User: The target is a DUF721 domain-containing protein from Burkholderiales.

Target sequence: MSEGLARLGWLLQESNRRLALVSPCLPGALKRFVQAGTLDEDGWTLLASNAAVAAKLRQLHPRLEQMLVEAGLQPSRVRIKVLSPRA

Starting nanobody, numbered sequentially: EVQLVESGGGLVQAGGSLRLFCAASGFTFDDYWAAWLRQAPGKRREWVALIWAGGDTQYADSVKDRFTISRDNAKNTVSLQMNSLKPEDTAIYFCARGRNVLDILWGQGTQVTVSS

Co-folded model of the target and the binder:
């Protein structure tokens, strides 16, 4: 029931676990342009460095979700978002 | 050369507000999640707030609706706005950042003391 450090550890660990599980279907060079993001009740966010990377991820979207389902992970929905550019 | 430096801590009355800052040097925050954690005397370090690289935020239940984590691209900083402070919020507050792996860089911490 603790909401402290265990909760943060769980969020980071489970978000990054999902990234590791979908990594095999990503082109190798793409991996440095993606990052794990929010994990909540509705899904998991995969962050893309730019719109071109996001477009490639959207082409893979059904496979990304399928890999999470096959691993038995809940939730299995994947949201793809683009990082905001910095000034 | 890569480091995080916290500032903005101090003594504040219960019910008051305080804003903490975390400044990055040697890197930019744009590819990193950032978090605030805190440690009260004699207690284990606990998580307070998280901001993902994409800007989404998540909070510990004990600070939800009172604290706001944000980032400032122009200043390369992450901040923590703390409102409605309670004596239970007294702690050393630490900034941390990481990326796709558990490679966490910590700041030195800043003391926040909330008096009755």
């Amino acid at each position: 029931m603790s909401e402290g450090l265990a909760r943060l550890g769980w969020l980071l660990q489970e978000s990054n676990r999902r990234l590791a599980l979908v990594s095999p279907c990503l082109p190798g060079a793409l991996k440095r342009f993606v990052q794990a993001g929010t994990l909540d009740e509705d899904g998991w966010t995969l962050l893309a460095s730019n719109a071109a990377v996001a477009a490639k991820l959207r082409q893979l979207h059904p496979r990304l979700e399928q890999m999470l389902v096959e691993a038995g992970l809940q939730p299995s929905r994947v949201r793809i978002k683009v990082l905001s550019p910095r000034a | 050369e890569v480091q995080l430096v916290e500032s903005g801590g101090g003594l504040v009355q219960a019910g008051g507000s305080l804003r903490l800052f975390c400044a990055a040097s040697g890197f930019t925050f744009d590819d990193y999640w950032a978090a605030w954690l805190r440690q009260a005397p004699g207690k284990r370090r606990e998580w307070v707030a998280l901001i993902w690289a994409g800007g989404d935020t998540q909070y510990a239940d004990s600070v939800k609706d009172r604290f706001t984590i944000s980032r400032d691209n122009a200043k390369n900083t992450v901040s923590l706005q703390m409102n409605s402070l309670k004596p239970e919020d007294t702690a050393i507050y630490f900034c941390a950042r990481g990326r796709n792996v558990l490679d966490i860089l910590w700041g030195q911490g800043t003391q926040v003391t909330v008096s009755s």

All structures here are models, and every effect on binding comes from calculation rather than experiment.

What does D31G do in the nanobody's CDR1?

Advisor: It is predicted to leave binding about the same, so the starting design remains the current lead. Position 31 hydrogen-bonds to target Q35 through its backbone, which glycine does too.

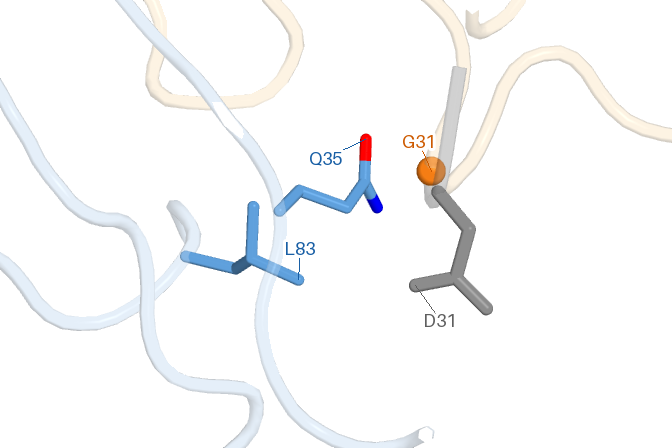
D31G beside target Q35 and L83, with the old side chain gray, the new one orange and target residues blue. Here and below, any dashes link polar atoms that lie close in one sampled model; some don't hold up in repeat predictions, and the text doesn't count them.

User: What about F29L and D31G in CDR1, with G54D in CDR2?

Advisor: This variant outperforms the start in silico and becomes the current lead, keeping all three swaps. Position 29 has no steady contact either way, and G31 retains its backbone bond. Whereas G54 only grazes the target, D54 packs against target L47 and forms a salt bridge with K81, though binder D56 stops packing on target T38. G54D is a plausible contributor, but it is not isolated.

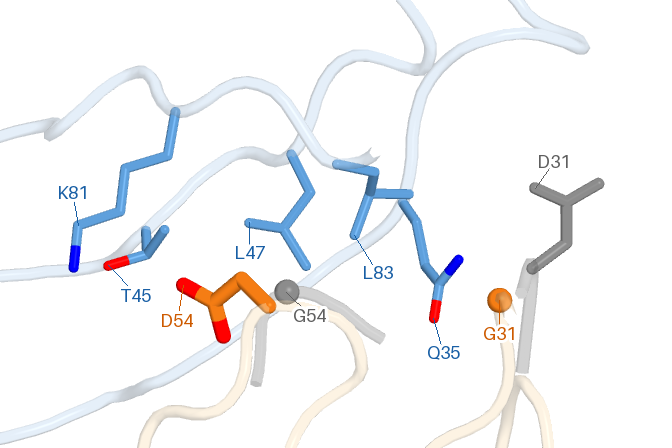
G54D and D31G near target Q35, L47 and K81.

User: And D30R in CDR1?

Advisor: The calculation shows no clear preference, and the swap is not kept. D30 has no steady contact here, and arginine reaches target P85 without apparent benefit.

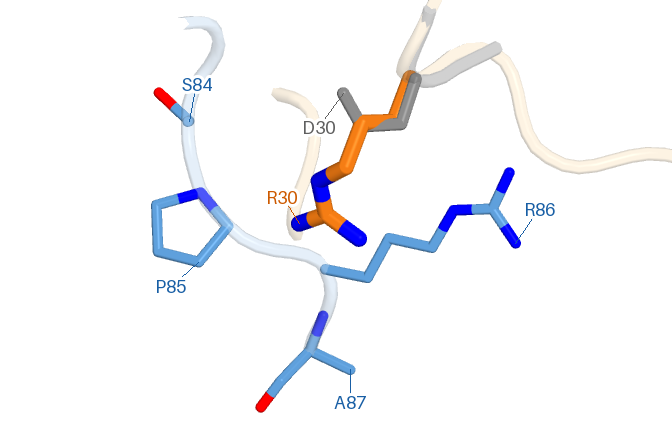
D30R near target S84, P85 and R86.

User: What happens with L50G in CDR2?

Advisor: It is predicted to weaken binding severely. L50 rests against L8 on the target's helix, and with glycine no reliable complex emerges. Removing the side chain probably leaves a hole in a hydrophobic contact.

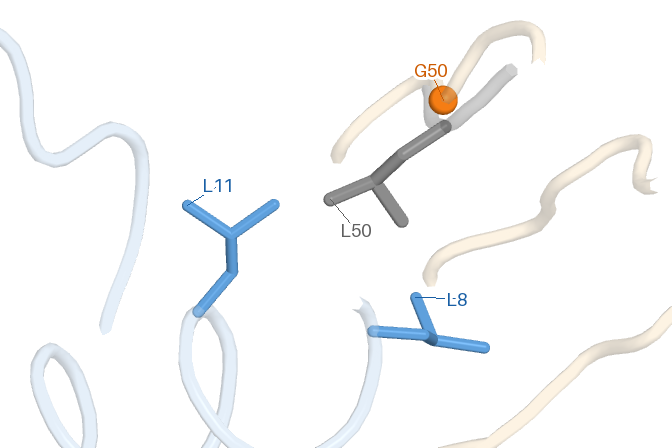
L50G beside target L8 and L11.

User: How about L50Y?

Advisor: It underperforms the current lead in silico. Tyrosine meets target L12 instead of L8, and the pose shifts. Binder W47 trades target R7 and L11 for L12, binder L37 leaves target L8, and binder E46 meets target L5. The ring seems too bulky for the original fit.

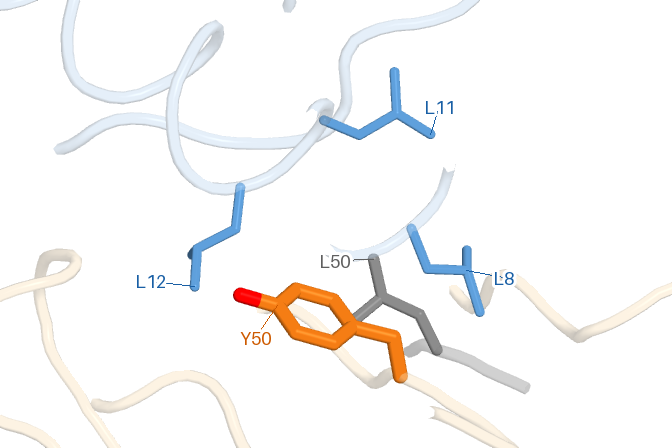
L50Y among target L8, L11 and L12.

User: What does D56S do in CDR2?

Advisor: The swap is predicted to impair binding. D56 hydrogen-bonds to target T38 and pairs with the positive charge of K81. Serine offers only a neutral hydrogen bond to K81, apparently a poor exchange.

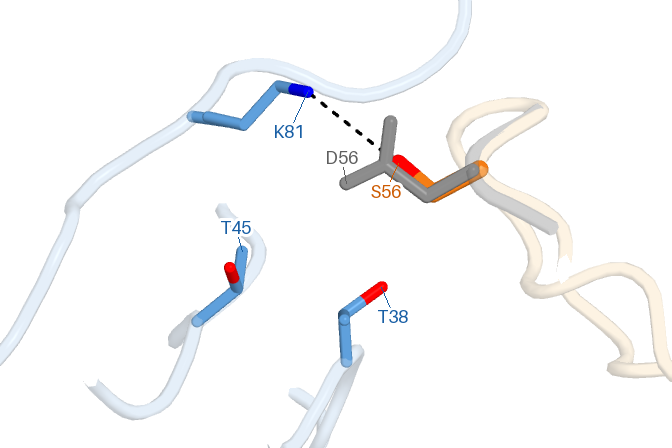
D56S near target T38 and K81.

User: And reverting position 31 with G31D?

Advisor: Predicted binding hardly changes, so G31 stays. The backbone bond to target Q35 persists. Binder D30 gains a salt bridge and N73 a backbone hydrogen bond, both with target R86, but these bring no clear advantage.

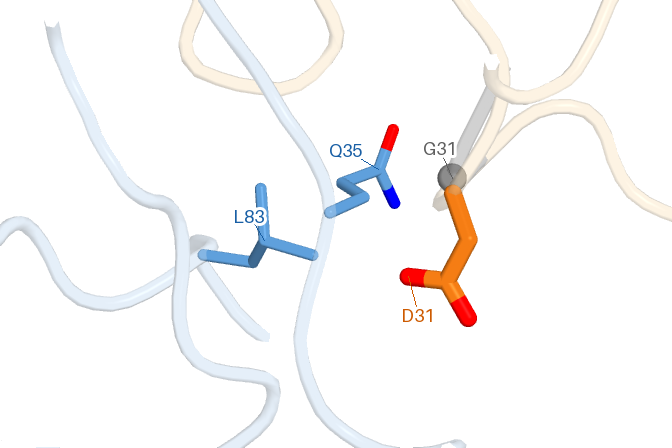
G31D beside target Q35 and L83.

User: What about A35L, at the end of CDR1?

Advisor: It performs about like the current lead in silico and is left out. Leucine packs against target L8, which alanine only brushes, but binder L37 loses that same partner. Although binder W47 and L50 gain contacts with the helix, the packing seems mostly redistributed.

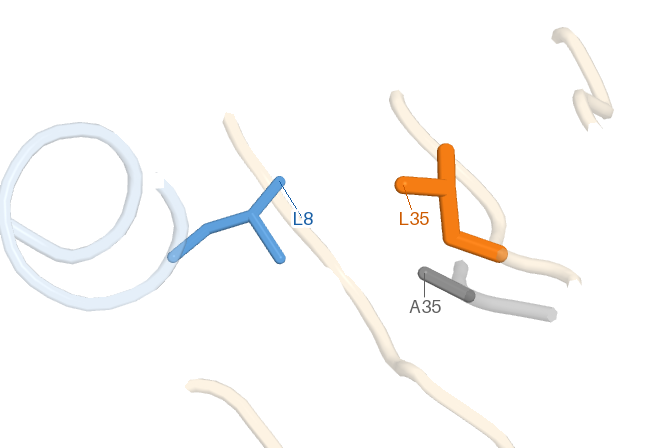
A35L beside target L8.

User: How does L50D fare?

Advisor: The calculation strongly disfavors it. No dependable pose replaces the one with L50 against target L8. A charged carboxylate is probably costly to bury among leucines.

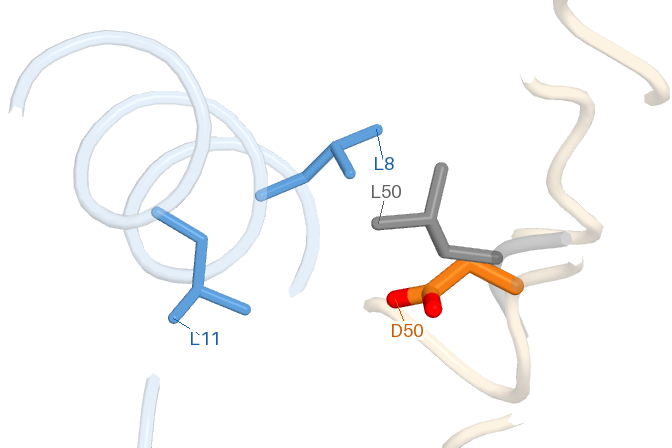
L50D beside target L8 and L11.

User: And D56G?

Advisor: It is predicted to strengthen binding and joins the current lead. Glycine gives up the bonds to target T38 and K81, barely reaching T38. However, binder D54 gains a hydrogen bond to the T38 backbone while losing its own K81 salt bridge. Binder L50 and W52 both gain target L11, though W52 leaves A36. Glycine may let CDR2 settle in a way that neither aspartate nor serine permits.

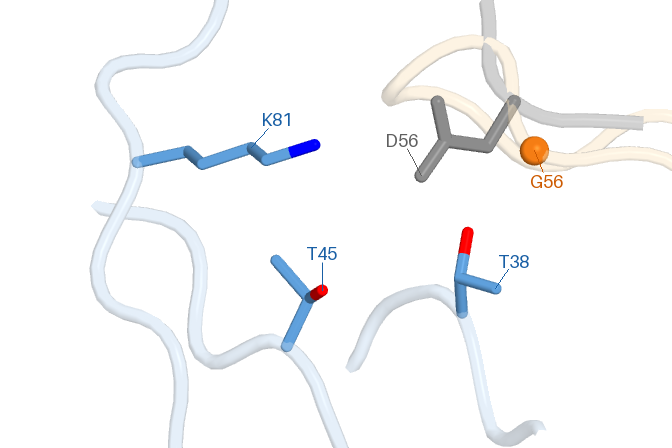
D56G near target T38, T45 and K81.

User: What about D30S in CDR1, with D54G and Q58N in CDR2?

Advisor: This variant underperforms by a wide margin in silico. S30 loses aspartate's faint contact with the target's 83–86 loop. G54 gives up hydrogen bonds to target T38 and packing against T45 and L47. N58 still packs on target L11 but lacks glutamine's bond to the L39 backbone. Losing D54 looks costly, though the swaps cannot be separated here.

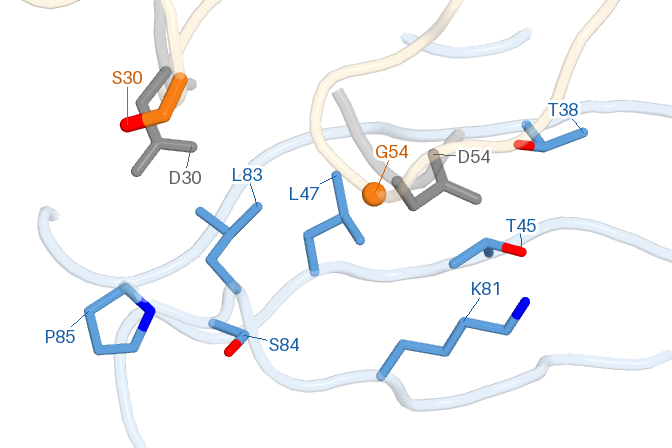
D54G and D30S near target T38, T45, L47 and L83.

User: And L50E and W52F in CDR2, with V101T in CDR3?

Advisor: Together they are predicted to impair binding greatly, and no credible pose results. In the current lead, L50 contacts target L8 and L11, W52 spans L11, L12, S15, G37 and T38, and V101 meets L12 and Q13. Adding charge, shrinking the ring and introducing a hydroxyl could each disturb this largely hydrophobic patch.

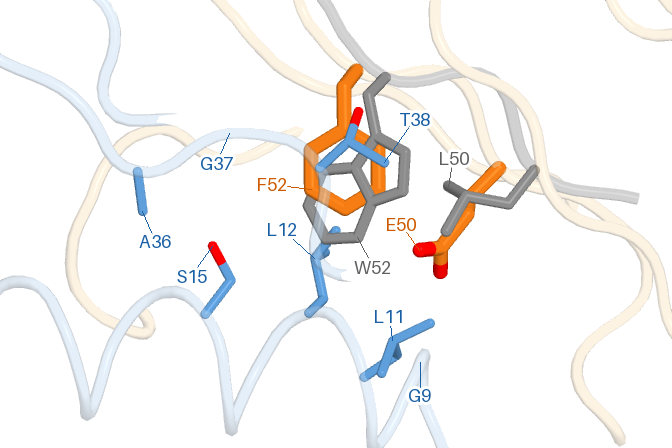
W52F and L50E near target L11, L12, G37 and T38.

User: What does W52I do alone?

Advisor: It is heavily disfavored by the calculation, and its placement on the target is uncertain. Tryptophan's broad ring bridges the target's helix and the strand at G37 and T38, a gap that short, branched isoleucine probably cannot fill.

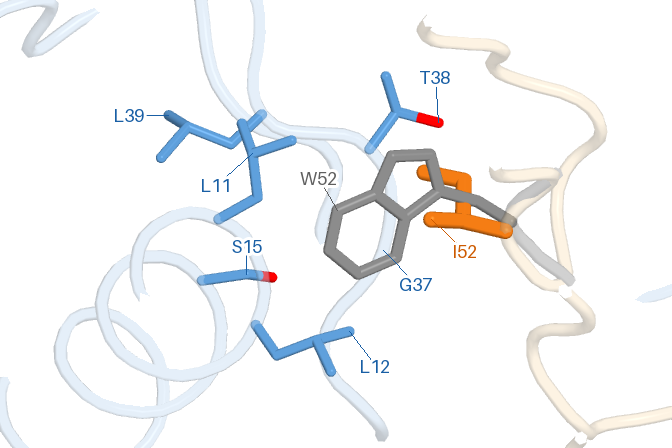
W52I, laid onto the earlier design's pose, near target L11, L12, G37 and T38.

User: How does D30R fare on this background?

Advisor: Here it is predicted to improve binding, and it is carried forward. D30 only skims the target's loop, whereas R30 packs against L83 and R86 and hydrogen-bonds to the S84 backbone. The same swap is neutral before D56G, so its reach may depend on how the nanobody sits.

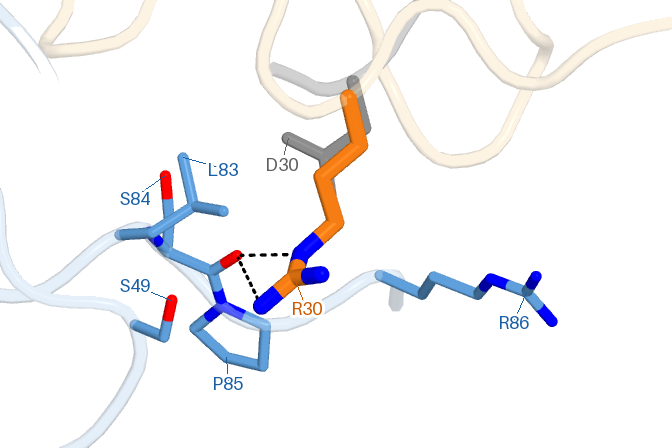
D30R near target L83, S84 and R86.

User: What about G31T in CDR1, with A53R and Y59W in CDR2?

Advisor: The variant underperforms the current lead in silico. T31 loses the backbone bond to target Q35, while R53 bonds to Q35 and packs on target L47, both of which alanine only grazes. W59 loses tyrosine's light touch on target R7. Binder R30, W47 and L50 also shed contacts, so the long arginine may unsettle its neighbors, but no single swap can be blamed.

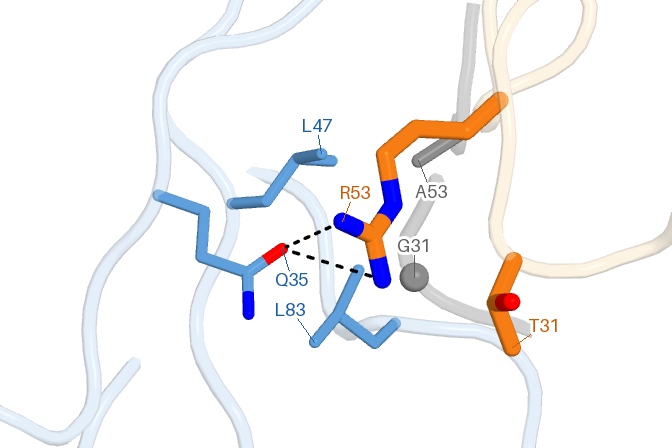
A53R and G31T near target Q35, L47 and L83.

User: And W52M?

Advisor: A large loss of binding is predicted. Methionine retains target L12, G37 and T38 but misses L11 and S15, and binder D61 loses its salt bridge with target R7. New packing elsewhere does not compensate. As with isoleucine, hydrophobicity seems insufficient without the ring's breadth.

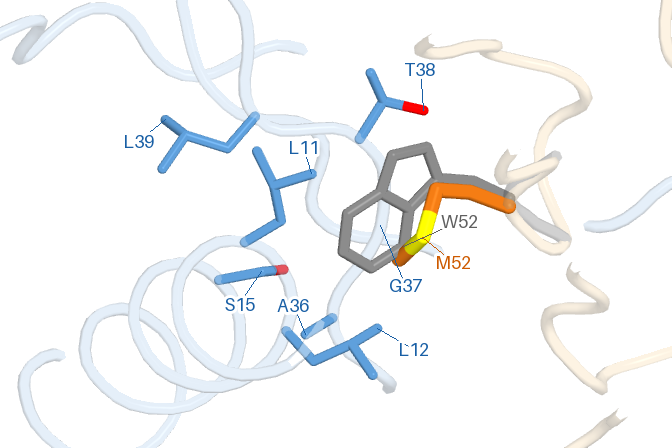
W52M near target L11, L12, S15, G37 and T38.

User: What does Q58N do by itself?

Advisor: The calculation favors it, and it enters the current lead. The shorter amide keeps both the packing on target L11 and the bond to the L39 backbone. Binder D61 loses its salt bridge with target R7, and binder R30 lies close to the like-charged target R86, so the contacts do not explain the gain.

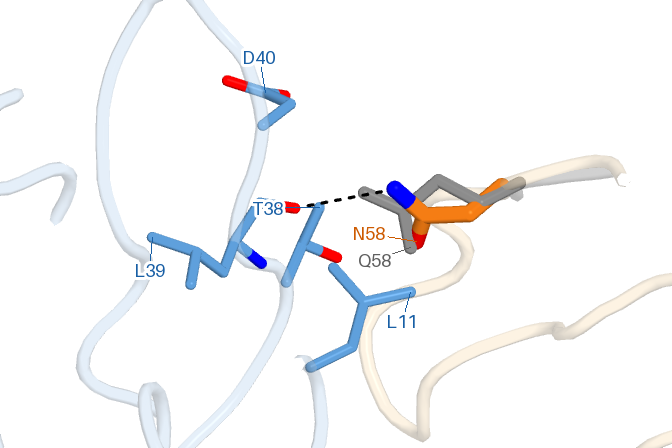
Q58N near target L11 and L39.

User: And R99K in CDR3?

Advisor: Predicted binding is essentially unchanged, so R99 stays. Arginine has no steady contact and lysine barely reaches target Q35, suggesting a peripheral position.

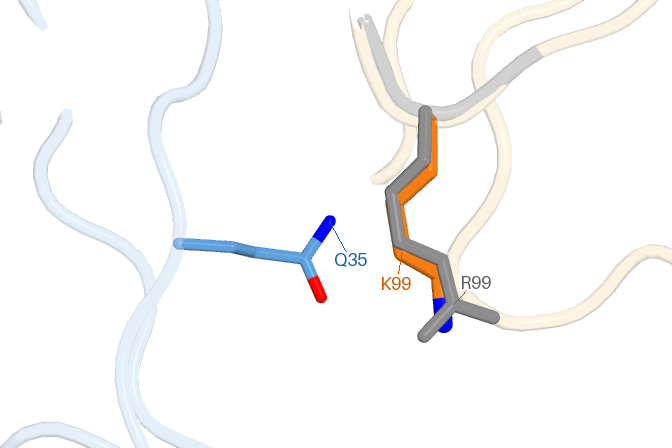
R99K near target Q35.

User: Which design comes out best, and what does this target want?

Advisor: The best carries F29L, D30R, D31G, G54D, D56G and Q58N. It far outperforms the start in silico, with a confidently modelled interface.

Final sequence: EVQLVESGGGLVQAGGSLRLFCAASGFTLRGYWAAWLRQAPGKRREWVALIWADGGTNYADSVKDRFTISRDNAKNTVSLQMNSLKPEDTAIYFCARGRNVLDILWGQGTQVTVSS

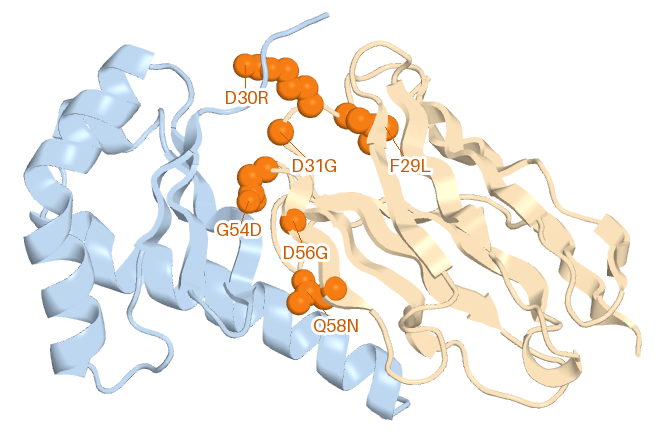
The final complex, with the target pale blue, the binder pale orange and side chains that differ from the start as orange spheres.

The predictions favor a hydrophobic surface against the target's helix at L5, L8, L11 and L12, supplied by binder W33, L37, W47, L50, W52 and V101. Position 50 does best with leucine's moderate size, and position 52 with tryptophan spanning helix and strand.

Along the target's strands, they favor short polar side chains and a compact CDR2. Binder D54 bonds to target T38 and T45 and pairs with K81 in the final model, G56 bonds to T38 through its backbone, and N58 bonds to the L39 backbone. In CDR1, a long arginine at 30 reaches the target's 83–86 loop, while glycine or aspartate at 31 preserves the backbone bond to target Q35.

They argue against glycine, negative charge or a bulky ring at binder position 50, smaller replacements for W52, and serine at 56. Extra contacts or salt bridges alone do not reliably improve predicted binding.